# Tuning an antibody Fv against an FHA domain-containing protein

The surface covered by this binder was a patch of beta strands and adjoining loops on an FHA domain-containing protein from Actinomycetota.

Target: MLVDEGTDVHETGELALVGSLVCVECGYSISLSVSDELPRCPACGGSRFRRASMFESPTVDADAISPAAALPTWLDSVRKQLEPGDQSVAFEYEGEPVVVSLEEGWTRIGRSGSADIQLDDATVSRRHALIIRTPDDDLRALDDRSLNGLFVNGERVEWAPLVDGDELEIGCYRLYVLES

Starting antibody: VH: DVQLQESGPSLVKPSQTLSLTCSVTGDSVSRNPWSWIRKFPGNRLEYMGYVVPDDLTGYNPSLKSRISITRDTSKNQYYLDLNSVTTEDTATYYCANYLAYYWGQGTLVTVSA VL: DIVLTQSPATLSVTPGNSVSLSCRASQSVRKYLHWYQQKSHESPRLLIKAADKLESGIPSRFSGSGSGTDFTLSINSVETEDFGMYFCQQDYTPLATFGGGTKLEIK

Predicted starting complex, target first:
Amino acid sequence: MLVDEGTDVHETGELALVGSLVCVECGYSISLSVSDELPRCPACGGSRFRRASMFESPTVDADAISPAAALPTWLDSVRKQLEPGDQSVAFEYEGEPVVVSLEEGWTRIGRSGSADIQLDDATVSRRHALIIRTPDDDLRALDDRSLNGLFVNGERVEWAPLVDGDELEIGCYRLYVLES
Amino acid sequence: DVQLQESGPSLVKPSQTLSLTCSVTGDSVSRNPWSWIRKFPGNRLEYMGYVVPDDLTGYNPSLKSRISITRDTSKNQYYLDLNSVTTEDTATYYCANYLAYYWGQGTLVTVSA
Amino acid sequence: DIVLTQSPATLSVTPGNSVSLSCRASQSVRKYLHWYQQKSHESPRLLIKAADKLESGIPSRFSGSGSGTDFTLSINSVETEDFGMYFCQQDYTPLATFGGGTKLEIK
């Protein structure tokens, strides 16, 4: 329950400013990093959203969402803090930057509590994606039977090589590949 | 050091199912993606398919209706089943890791009446 | 499917001479192309990974070059142990494909 706006409701197809919106039917949250048309709710198919207040989000507390038209502003700060040779993914989770190092082998991404990167959101399949790091430090992403798909740089993929700066879209999350 | 060893029949009759086992030592079958590759008479290599975590598979489209790759993590093994074989399936079969950096020794399977 | 075309199909060479083997991809595989050697009754052995990275334990007379669609394996001063089959392989796509091979044989 992230939305508490009185009468300010937005509908699918309406152009919405950057920030968080919450489906009025089921409470599913979406985050727009650029102004865009509202989709149907990925969780329930509803068409109505309320804008989330930054002070009402239990997961985004008082932090303001300050999306850029392109990459998040915090990404440069995270990139500077990586150790030489690190391969990581970085993403915003509940309003906070999270950085996860990628180990040789595979990293499971999904809603499941057994995932290596758990994204607890209804738009994320329990087994959504895998990132494979080879002994030669090559990175590959695979769709792990997701319902909503895995996207790399805006393109739906079953499989893709990954390089520094690539964006993975997994449900409502965007994860950024960082190689130092 | 990773070692892979194929086992199974060397002779299979047409229309039967070819079943092979790959035993892995030096790595866990659940840790990395694993594959099957075959070499036909005449030296043509064909990547047959792979299995990754949670038993997600990818199969060569030419084999998709006939092939199954599975694994048993308790035995540290993975398997190839190829249904409805013909003499054109005569080949040396290799297990390998997904990127084919490590190969088994290969096992020749002849399909013949 | 990405088709890899190797040429020549057979290359006869006197030991001590140098050779180059070609692999052409039907579309770009960037640097995701690898070279293997297979001698009679042996499994393939990785020689070169990622177009130009020599695998550990492989003699320095082997080298690779290229990117995109055109790749070359070079063997300087061929030795008798080098005779056999050579395959290129791409893993740019989820299902790898192999070239048809080049047989290197003694003249």
């Amino acid at each position: 329950m992230l939305v508490d706006e009185g009468t300010d409701v937005h509908e699918t197809g309406e152009l919405a400013l950057v920030g968080s919106l919450v489906c009025v039917e089921c409470g599913y949250s979406i985050s727009l990093s650029v102004s865009d048309e509202l989709p149907r709710c990925p969780a329930c198919g509803g068409s109505r959203f309320r804008r989330a207040s930054m002070f009402e989000s239990p997961t985004v507390d008082a932090d303001a969402i300050s999306p850029a038209a392109a990459l998040p502003t915090w990404l440069d700060s995270v990139r500077k803090q990586l150790e030489p040779g690190d391969q990581s993914v970085a993403f915003e989770y509940e309003g906070e930057p999270v950085v996860v190092s990628l180990e040789e082998g595979w990293t499971r991404i999904g809603r499941s509590g057994s995932a290596d990167i758990q994204l607890d959101d209804a738009t994320v399949s329990r087994r959504h994606a895998l990132i494979i790091r080879t002994p030669d430090d090559d990175l590959r992403a695979l769709d792990d039977r997701s319902l909503n798909g895995l996207f790399v740089n805006g393109e739906r993929v079953e499989w893709a090589p990954l390089v520094d700066g690539d964006e993975l879209e997994i449900g409502c999350y965007r994860l950024y590949v960082l190689e130092s | 050091d990773v070692q892979l060893q194929e086992s199974g029949p060397s002779l299979v009759k047409p229309s039967q199912t070819l079943s092979l086992t790959c035993s892995v030592t030096g790595d866990s079958v659940s840790r990395n993606p694993w594959s099957w590759i075959r070499k036909f008479p005449g030296n043509r290599l064909e990547y047959m398919g792979y299995v990754v975590p949670d038993d997600l598979t990818g199969y060569n489209p030419s084999l998709k209706s006939r092939i199954s790759i599975t694994r048993d993590t308790s035995k540290n093994q993975y398997y190839l089943d190829l249904n409805s074989v013909t003499t054109e399936d005569t080949a040396t079969y290799y297990c390998a890791n997904y990127l084919a950096y490590y190969w088994g020794q290969g096992t020749l399977v002849t399909v013949s009446a | 499917d990405i088709v890899l075309t190797q040429s020549p199909a057979t290359l006869s060479v006197t030991p001590g001479n140098s050779v180059s083997l070609s692999c052409r991809a039907s579309q770009s595989v960037r640097k995701y192309l690898h070279w293997y050697q297979q001698k009679s009754h042996e499994s393939p052995r990785l020689l070169i990974k990622a177009a130009d990275k020599l695998e550990s334990g492989i003699p320095s007379r082997f080298s690779g070059s290229g990117s995109g669609t055109d790749f070359t394996l070079s063997i300087n001063s061929v030795e008798t142990e080098d005779f056999g089959m050579y395959f290129c392989q791409q893993d740019y796509t989820p299902l790898a494909t192999f070239g048809g091979g080049t047989k290197l044989e003694i003249k």

All structures were computed, and each change in binding reflects a model's assessment of the interface rather than a measurement. Numbering runs sequentially along each chain. Each design was built on and compared with the best so far, called the reference.

## Across the binding loops

The starting antibody had no reliable pose, so its residues had no known contacts. The first design put glycine in place of light-chain Tyr32, asparagine in place of Tyr92 and isoleucine in place of Thr93. This left a weaker predicted binder, still without a dependable position on the target.

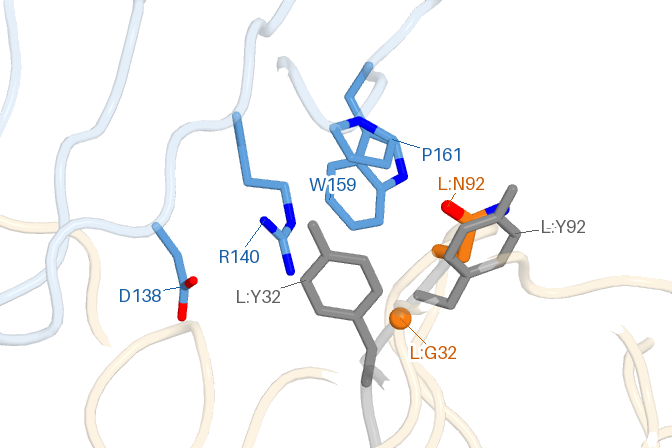
Light-chain Asn92 and Gly32 with target Asp138, Arg140, Trp159 and Pro161, showing old side chains in gray, new ones in orange and the target in blue. Throughout, dashed lines are the polar contacts of just the one model drawn; the text counts only contacts that most of the models share.

Next came aspartate in place of heavy-chain Arg31, arginine in place of Asn32 and glutamine in place of Tyr98. In this design, modelled binding was weaker than in the reference. The pose remained uncertain.

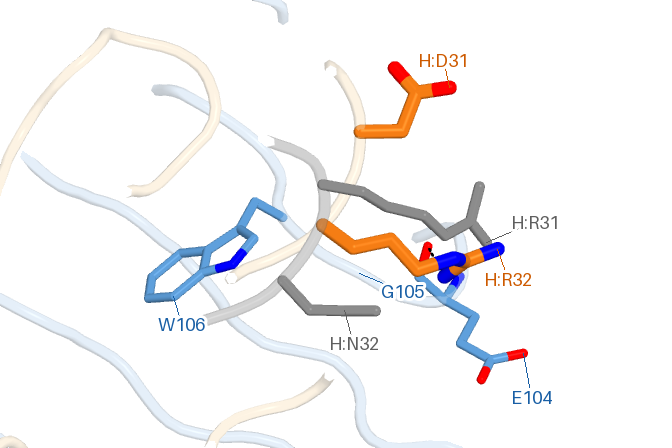
Heavy-chain Arg32 and Asp31 with target Glu104, Gly105 and Trp106.

Lysine in place of heavy-chain Asn32 was paired with threonine in place of light-chain Pro94. The complex was predicted to bind less tightly, and again no trustworthy pose emerged.

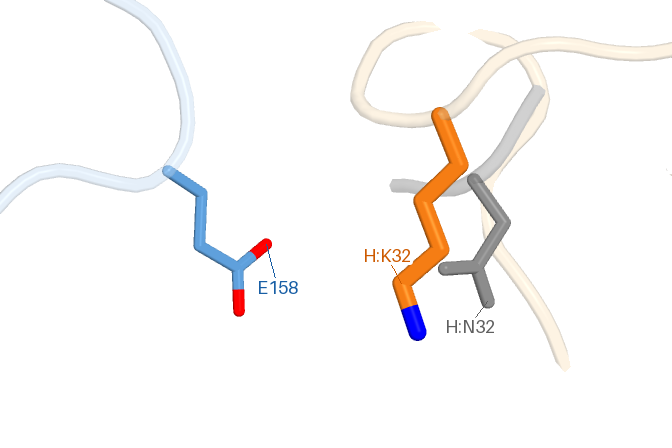
Heavy-chain Lys32 and target Glu158, with the old binder overlaid on the new pose.

Another design put isoleucine in place of heavy-chain Pro33, arginine in place of Asp55 and aspartate in place of Tyr98. Its complex was expected to be looser, with no reliable contacts to explain why.

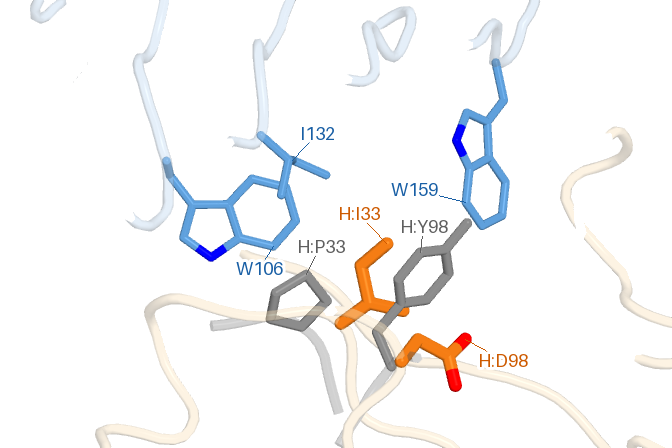
Heavy-chain Ile33 and Asp98 with target Trp106, Ile132 and Trp159.

## Around CDR-H2

Alanine in place of heavy-chain Val52 came with tryptophan in place of heavy-chain Leu56 and asparagine in place of light-chain Thr93. These left a weaker predicted binder, whose placement was also unresolved.

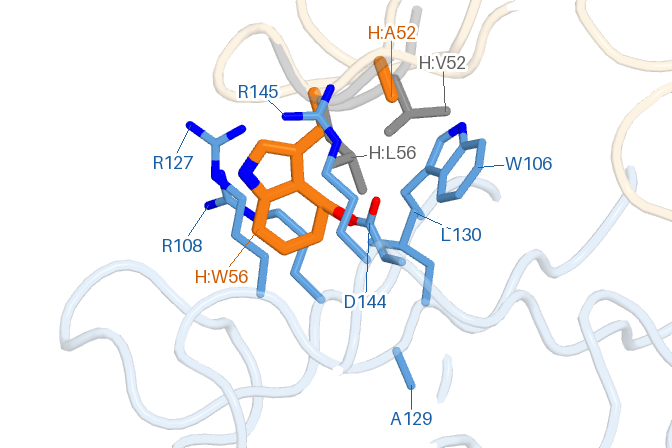
Heavy-chain Trp56 and Ala52 with target residues including Trp106, Leu130 and Arg145, the old binder overlaid on the new pose.

Then came threonine in place of heavy-chain Asp54. Here the computed association was stronger, and the design became the reference. The antibody now had a credible pose, in which Thr54 packed against target Leu130 and Asp144 and hydrogen-bonded to Asp144 and Arg145, including a backbone bond to the latter. Aspartate had probably been repelled by target Asp144, whereas threonine is neutral and can donate a hydrogen bond.

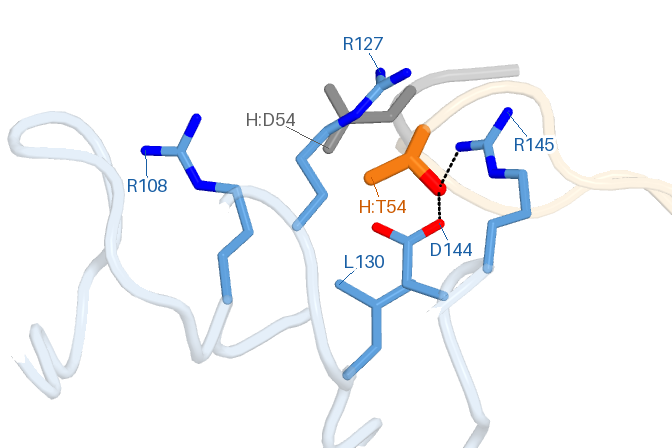
Heavy-chain Thr54 with target Arg108, Arg127, Leu130, Asp144 and Arg145.

The following design put arginine in place of heavy-chain Leu56, which rested against target Arg145. The complex was predicted to bind far less tightly. The pose became unreliable, plausibly because one positive charge had been set beside another.

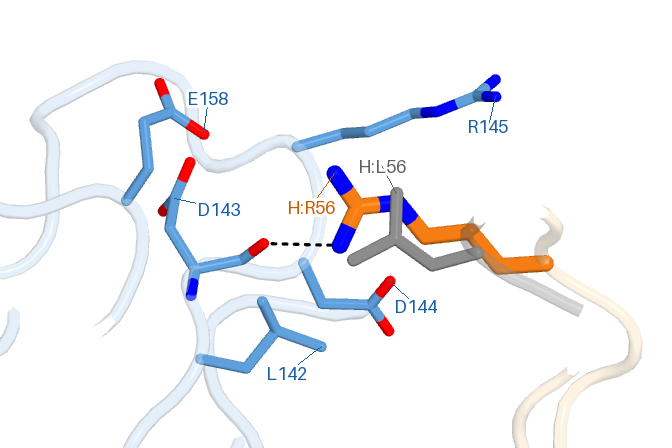
Heavy-chain Arg56 with target Leu142, Asp143, Asp144, Arg145 and Glu158.

## CDR-H1 and the light-chain loops

Aspartate went in place of both heavy-chain Asn32, which grazed target Gly105 and Arg133, and light-chain Tyr32, which packed against target Arg140 and Pro161. The resulting complex was expected to be much looser. It had no dependable pose. Losing the tyrosine's broad packing surface may have mattered, but either mutation could have been responsible.

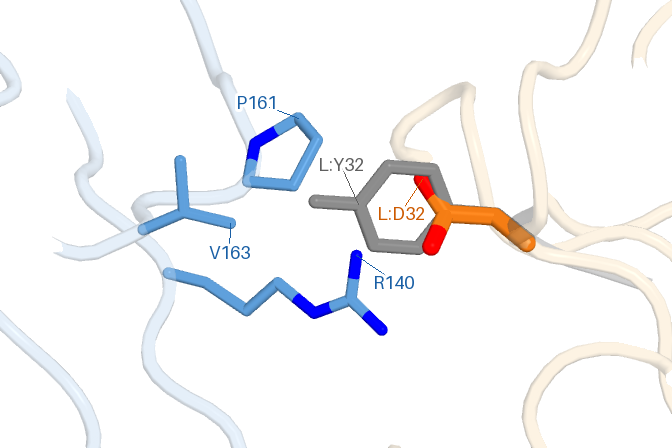
Light-chain Asp32 with target Arg140, Pro161 and Val163, the variant overlaid on the earlier pose.

Threonine in place of heavy-chain Ser30, which only brushed target Trp106, accompanied valine in place of light-chain Pro94, which lay against target Trp159. The pair left a far stronger predicted binder and was carried forward.

Thr30 made no consistent contact, while Val94 still packed on Trp159. Elsewhere, heavy-chain Pro33 and Val52 gained packing on Trp106, and light-chain Tyr92 gained a backbone hydrogen bond to Trp159, although heavy-chain Tyr98 lost its hydrogen bond to that residue. The antibody seemed to have settled better around both tryptophans, though neither mutation could be credited alone.

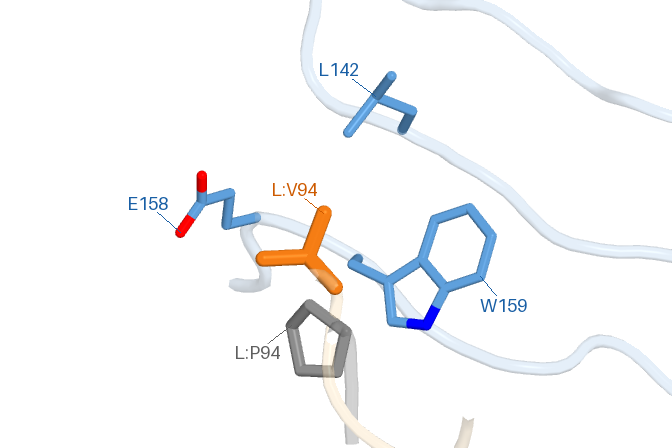
Light-chain Val94 with target Leu142, Glu158 and Trp159.

## CDR-H3 and its neighbors

Glutamate was tried in place of heavy-chain Tyr101, which packed against target Thr134, Pro135 and Asp136. In this design, modelled binding was far weaker than in the reference. The pose was no longer reliable. Trading an aromatic ring for a negative charge near Asp136 was probably costly in this background.

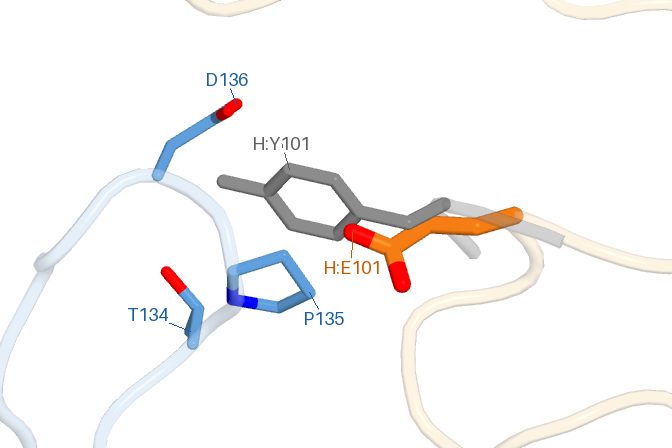
Heavy-chain Glu101 with target Thr134, Pro135 and Asp136.

Glutamate in place of heavy-chain Tyr101 then returned alongside alanine in place of Pro33 and phenylalanine in place of Leu99. The proline had touched target Trp106 and Ile132, and the leucine target Thr134 and Trp159. This complex was predicted to bind far more tightly, and all three mutations entered the reference.

Ala33 kept only the Trp106 contact, while Phe99 reached Ile132, Thr134, Arg140 and Trp159. Glu101 sat close to the like-charged Asp136, and light-chain Lys49 lost its packing on that aspartate. Since glutamate alone had hurt, the gain presumably depended on one or both of its companions. Perhaps the small alanine made room for the phenyl ring to reach Ile132.

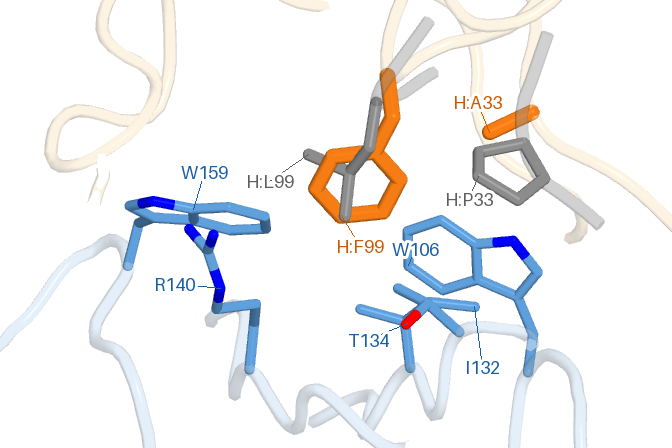
Heavy-chain Phe99 and Ala33 with target Trp106, Ile132, Thr134, Arg140 and Trp159.

## The light-chain side

One design combined valine in place of heavy-chain Ala33, serine in place of light-chain Asp91 and arginine in place of light-chain Tyr92. Ala33 had packed on target Trp106. Asp91 had formed a salt bridge with target Arg140 and backbone hydrogen bonds to Arg140 and Trp159, while Tyr92 had a backbone bond to Trp159 and packed on target Pro161.

The complex was expected to be much looser, and its pose was uncertain. Removing a negative charge and adding a positive one near Arg140 was a plausible cause, though the valine may have contributed.

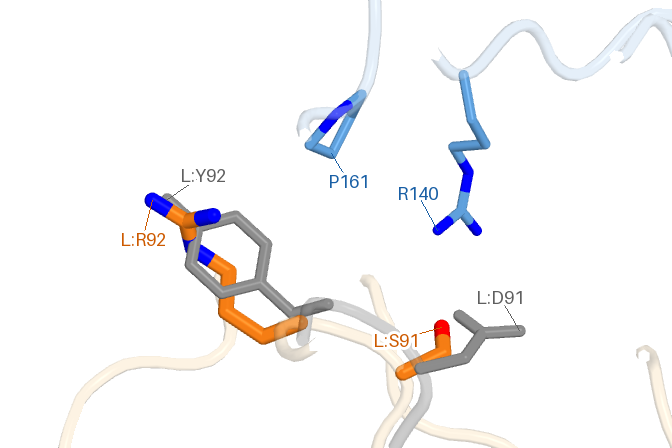
Light-chain Ser91 and Arg92 with target Arg140 and Pro161, the variant overlaid on the earlier pose.

Glycine in place of light-chain Asp91 probed that salt-bridging position alone. It left a far weaker predicted binder. Gly91 kept just a backbone bond to target Arg140. Heavy-chain Tyr98 lost its packing on target Trp159, and heavy-chain Phe99 on both Arg140 and Trp159, although light-chain Lys49 regained packing on target Asp136. The salt bridge apparently helped organize the surrounding aromatic contacts.

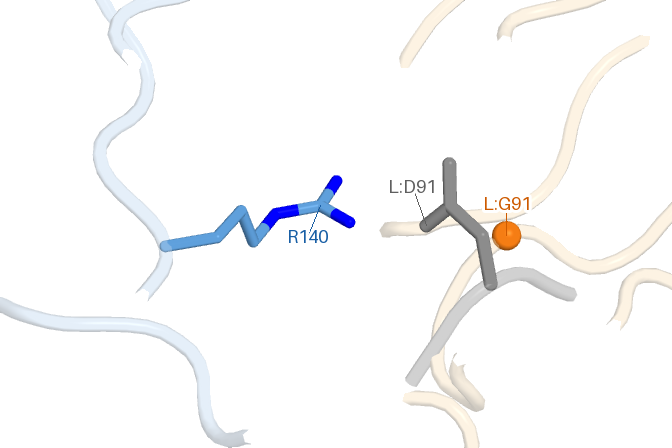
Light-chain Gly91 with target Arg140.

Next was tyrosine in place of light-chain Glu55, which lay near the like-charged target Asp136. Computed binding was about as strong as in the reference, which stayed unchanged. Tyr55 found no steady partner, and the repulsion it removed had probably been minor.

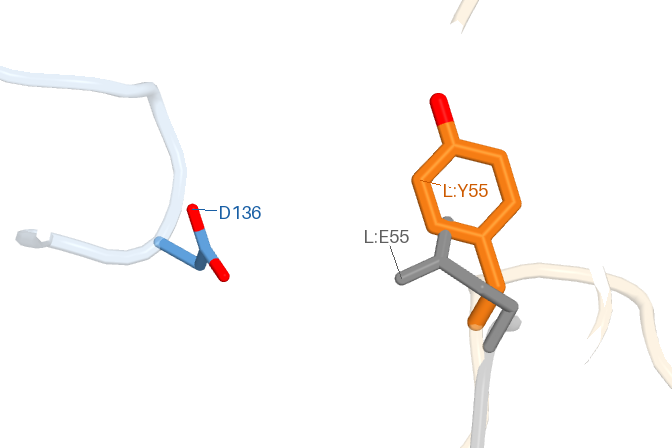
Light-chain Tyr55 with target Asp136.

## CDR-H2 and the nearby target loops

Aspartate went in place of heavy-chain Tyr50, which made only glancing contact with target Leu142 and Glu158. The complex was predicted to bind far less tightly. Asp50 had no consistent contact. Heavy-chain Val52 lost target Leu130, heavy-chain Leu56 lost Leu142, and light-chain Asp91 lost its backbone bond to target Trp159. New packing of heavy-chain Thr54 on Leu130 and Tyr98 on target Trp106 did not compensate. The tyrosine may have supported its neighbors, and an acid near Glu158 may also have been unwelcome.

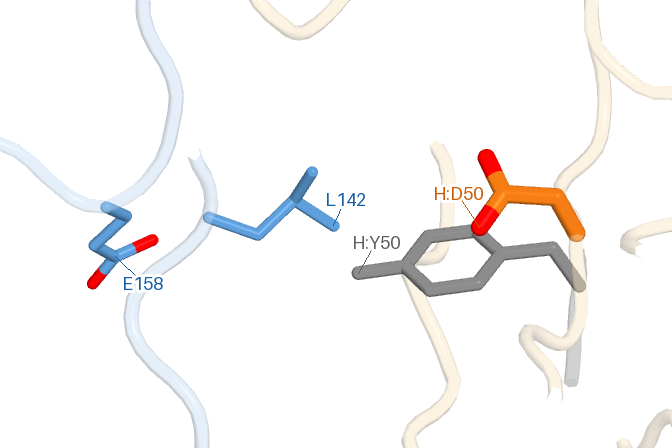
Heavy-chain Asp50 with target Leu142 and Glu158.

Tryptophan in place of heavy-chain Leu56, which packed on target Leu142 and Arg145, was paired with phenylalanine in place of light-chain Tyr32, which packed on target Arg140 and Pro161. This complex was expected to be much looser.

Both new residues kept those contacts, and Trp56 added packing and a hydrogen bond with target Asp144. Heavy-chain Thr30 gained a backbone bond to target Arg108, and heavy-chain Thr54 reached target Arg127. However, Thr54 lost its hydrogen bonds to Arg145, and heavy-chain Val52 came off target Trp106. The bulky indole may have displaced the loop, though a cost from the missing tyrosine hydroxyl could not be excluded.

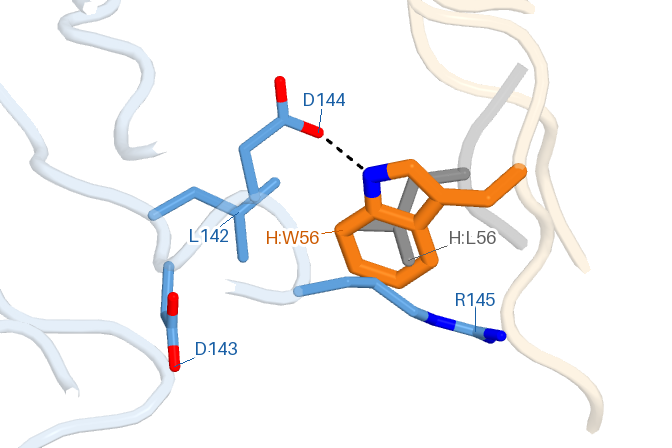
Heavy-chain Trp56 with target Leu142, Asp143, Asp144 and Arg145.

Proline in place of heavy-chain Thr54 came with leucine in place of light-chain Tyr92. The threonine had packed on target Arg108 and Asp144 and hydrogen-bonded to Asp144 and Arg145, while the tyrosine had contacted target Trp159 and Pro161. These mutations left a far weaker predicted binder with no reliable pose. Proline has neither a hydroxyl nor a backbone NH, which could explain the loss, but the leucine's share was unknown.

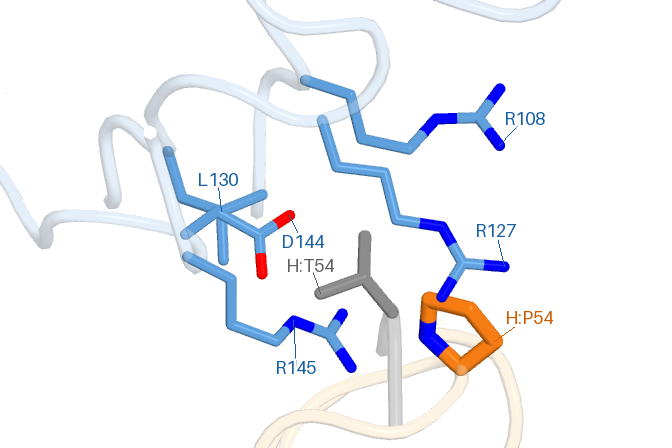
Heavy-chain Pro54 with target Arg108, Arg127, Leu130, Asp144 and Arg145, the variant overlaid on the earlier pose.

## What the predictions favored

The best design carried heavy-chain Thr30, Ala33, Thr54, Phe99 and Glu101, plus light-chain Val94. Its interface was confidently modelled, and its predicted binding far exceeded that of the starting antibody.

Final antibody: VH: DVQLQESGPSLVKPSQTLSLTCSVTGDSVTRNAWSWIRKFPGNRLEYMGYVVPTDLTGYNPSLKSRISITRDTSKNQYYLDLNSVTTEDTATYYCANYFAEYWGQGTLVTVSA VL: DIVLTQSPATLSVTPGNSVSLSCRASQSVRKYLHWYQQKSHESPRLLIKAADKLESGIPSRFSGSGSGTDFTLSINSVETEDFGMYFCQQDYTVLATFGGGTKLEIK

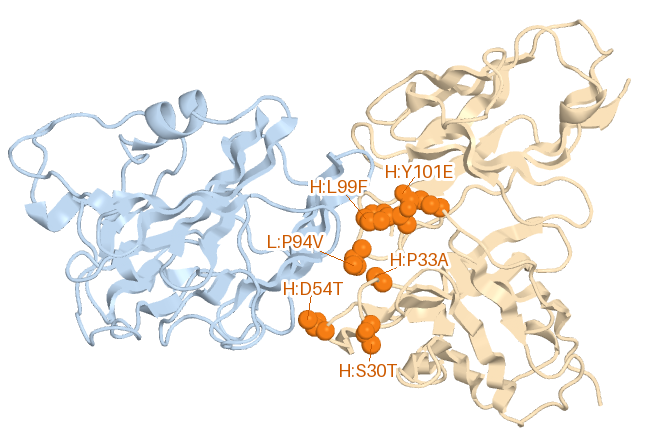
The final complex, with the target in pale blue, the binder in pale orange and side chains differing from the start as orange spheres.

The predictions favored nonpolar packing around the target's two tryptophans. Heavy-chain Ala33, Val52 and Pro53 covered Trp106, while heavy-chain Tyr98 and Phe99 and light-chain Val94 met Trp159. Light-chain Tyr32 and Tyr92 lay against target Pro161, though neither was mutated alone.

The clearest preferences came from single mutations: a small hydrogen-bonding threonine at heavy-chain 54 for target Asp144 and Arg145, and an acid at light-chain 91 for target Arg140. The models also favored keeping leucine at heavy-chain 56 and tyrosine at heavy-chain 50.

They argued against an acid at heavy-chain 50 or 54, arginine and possibly extra bulk at heavy-chain 56, and loss of the Arg140 salt bridge. Near target Asp136, which paired with light-chain Lys49, light-chain position 55 accepted either glutamate or tyrosine, but heavy-chain Glu101 was tolerated only in the company of Ala33 and Phe99.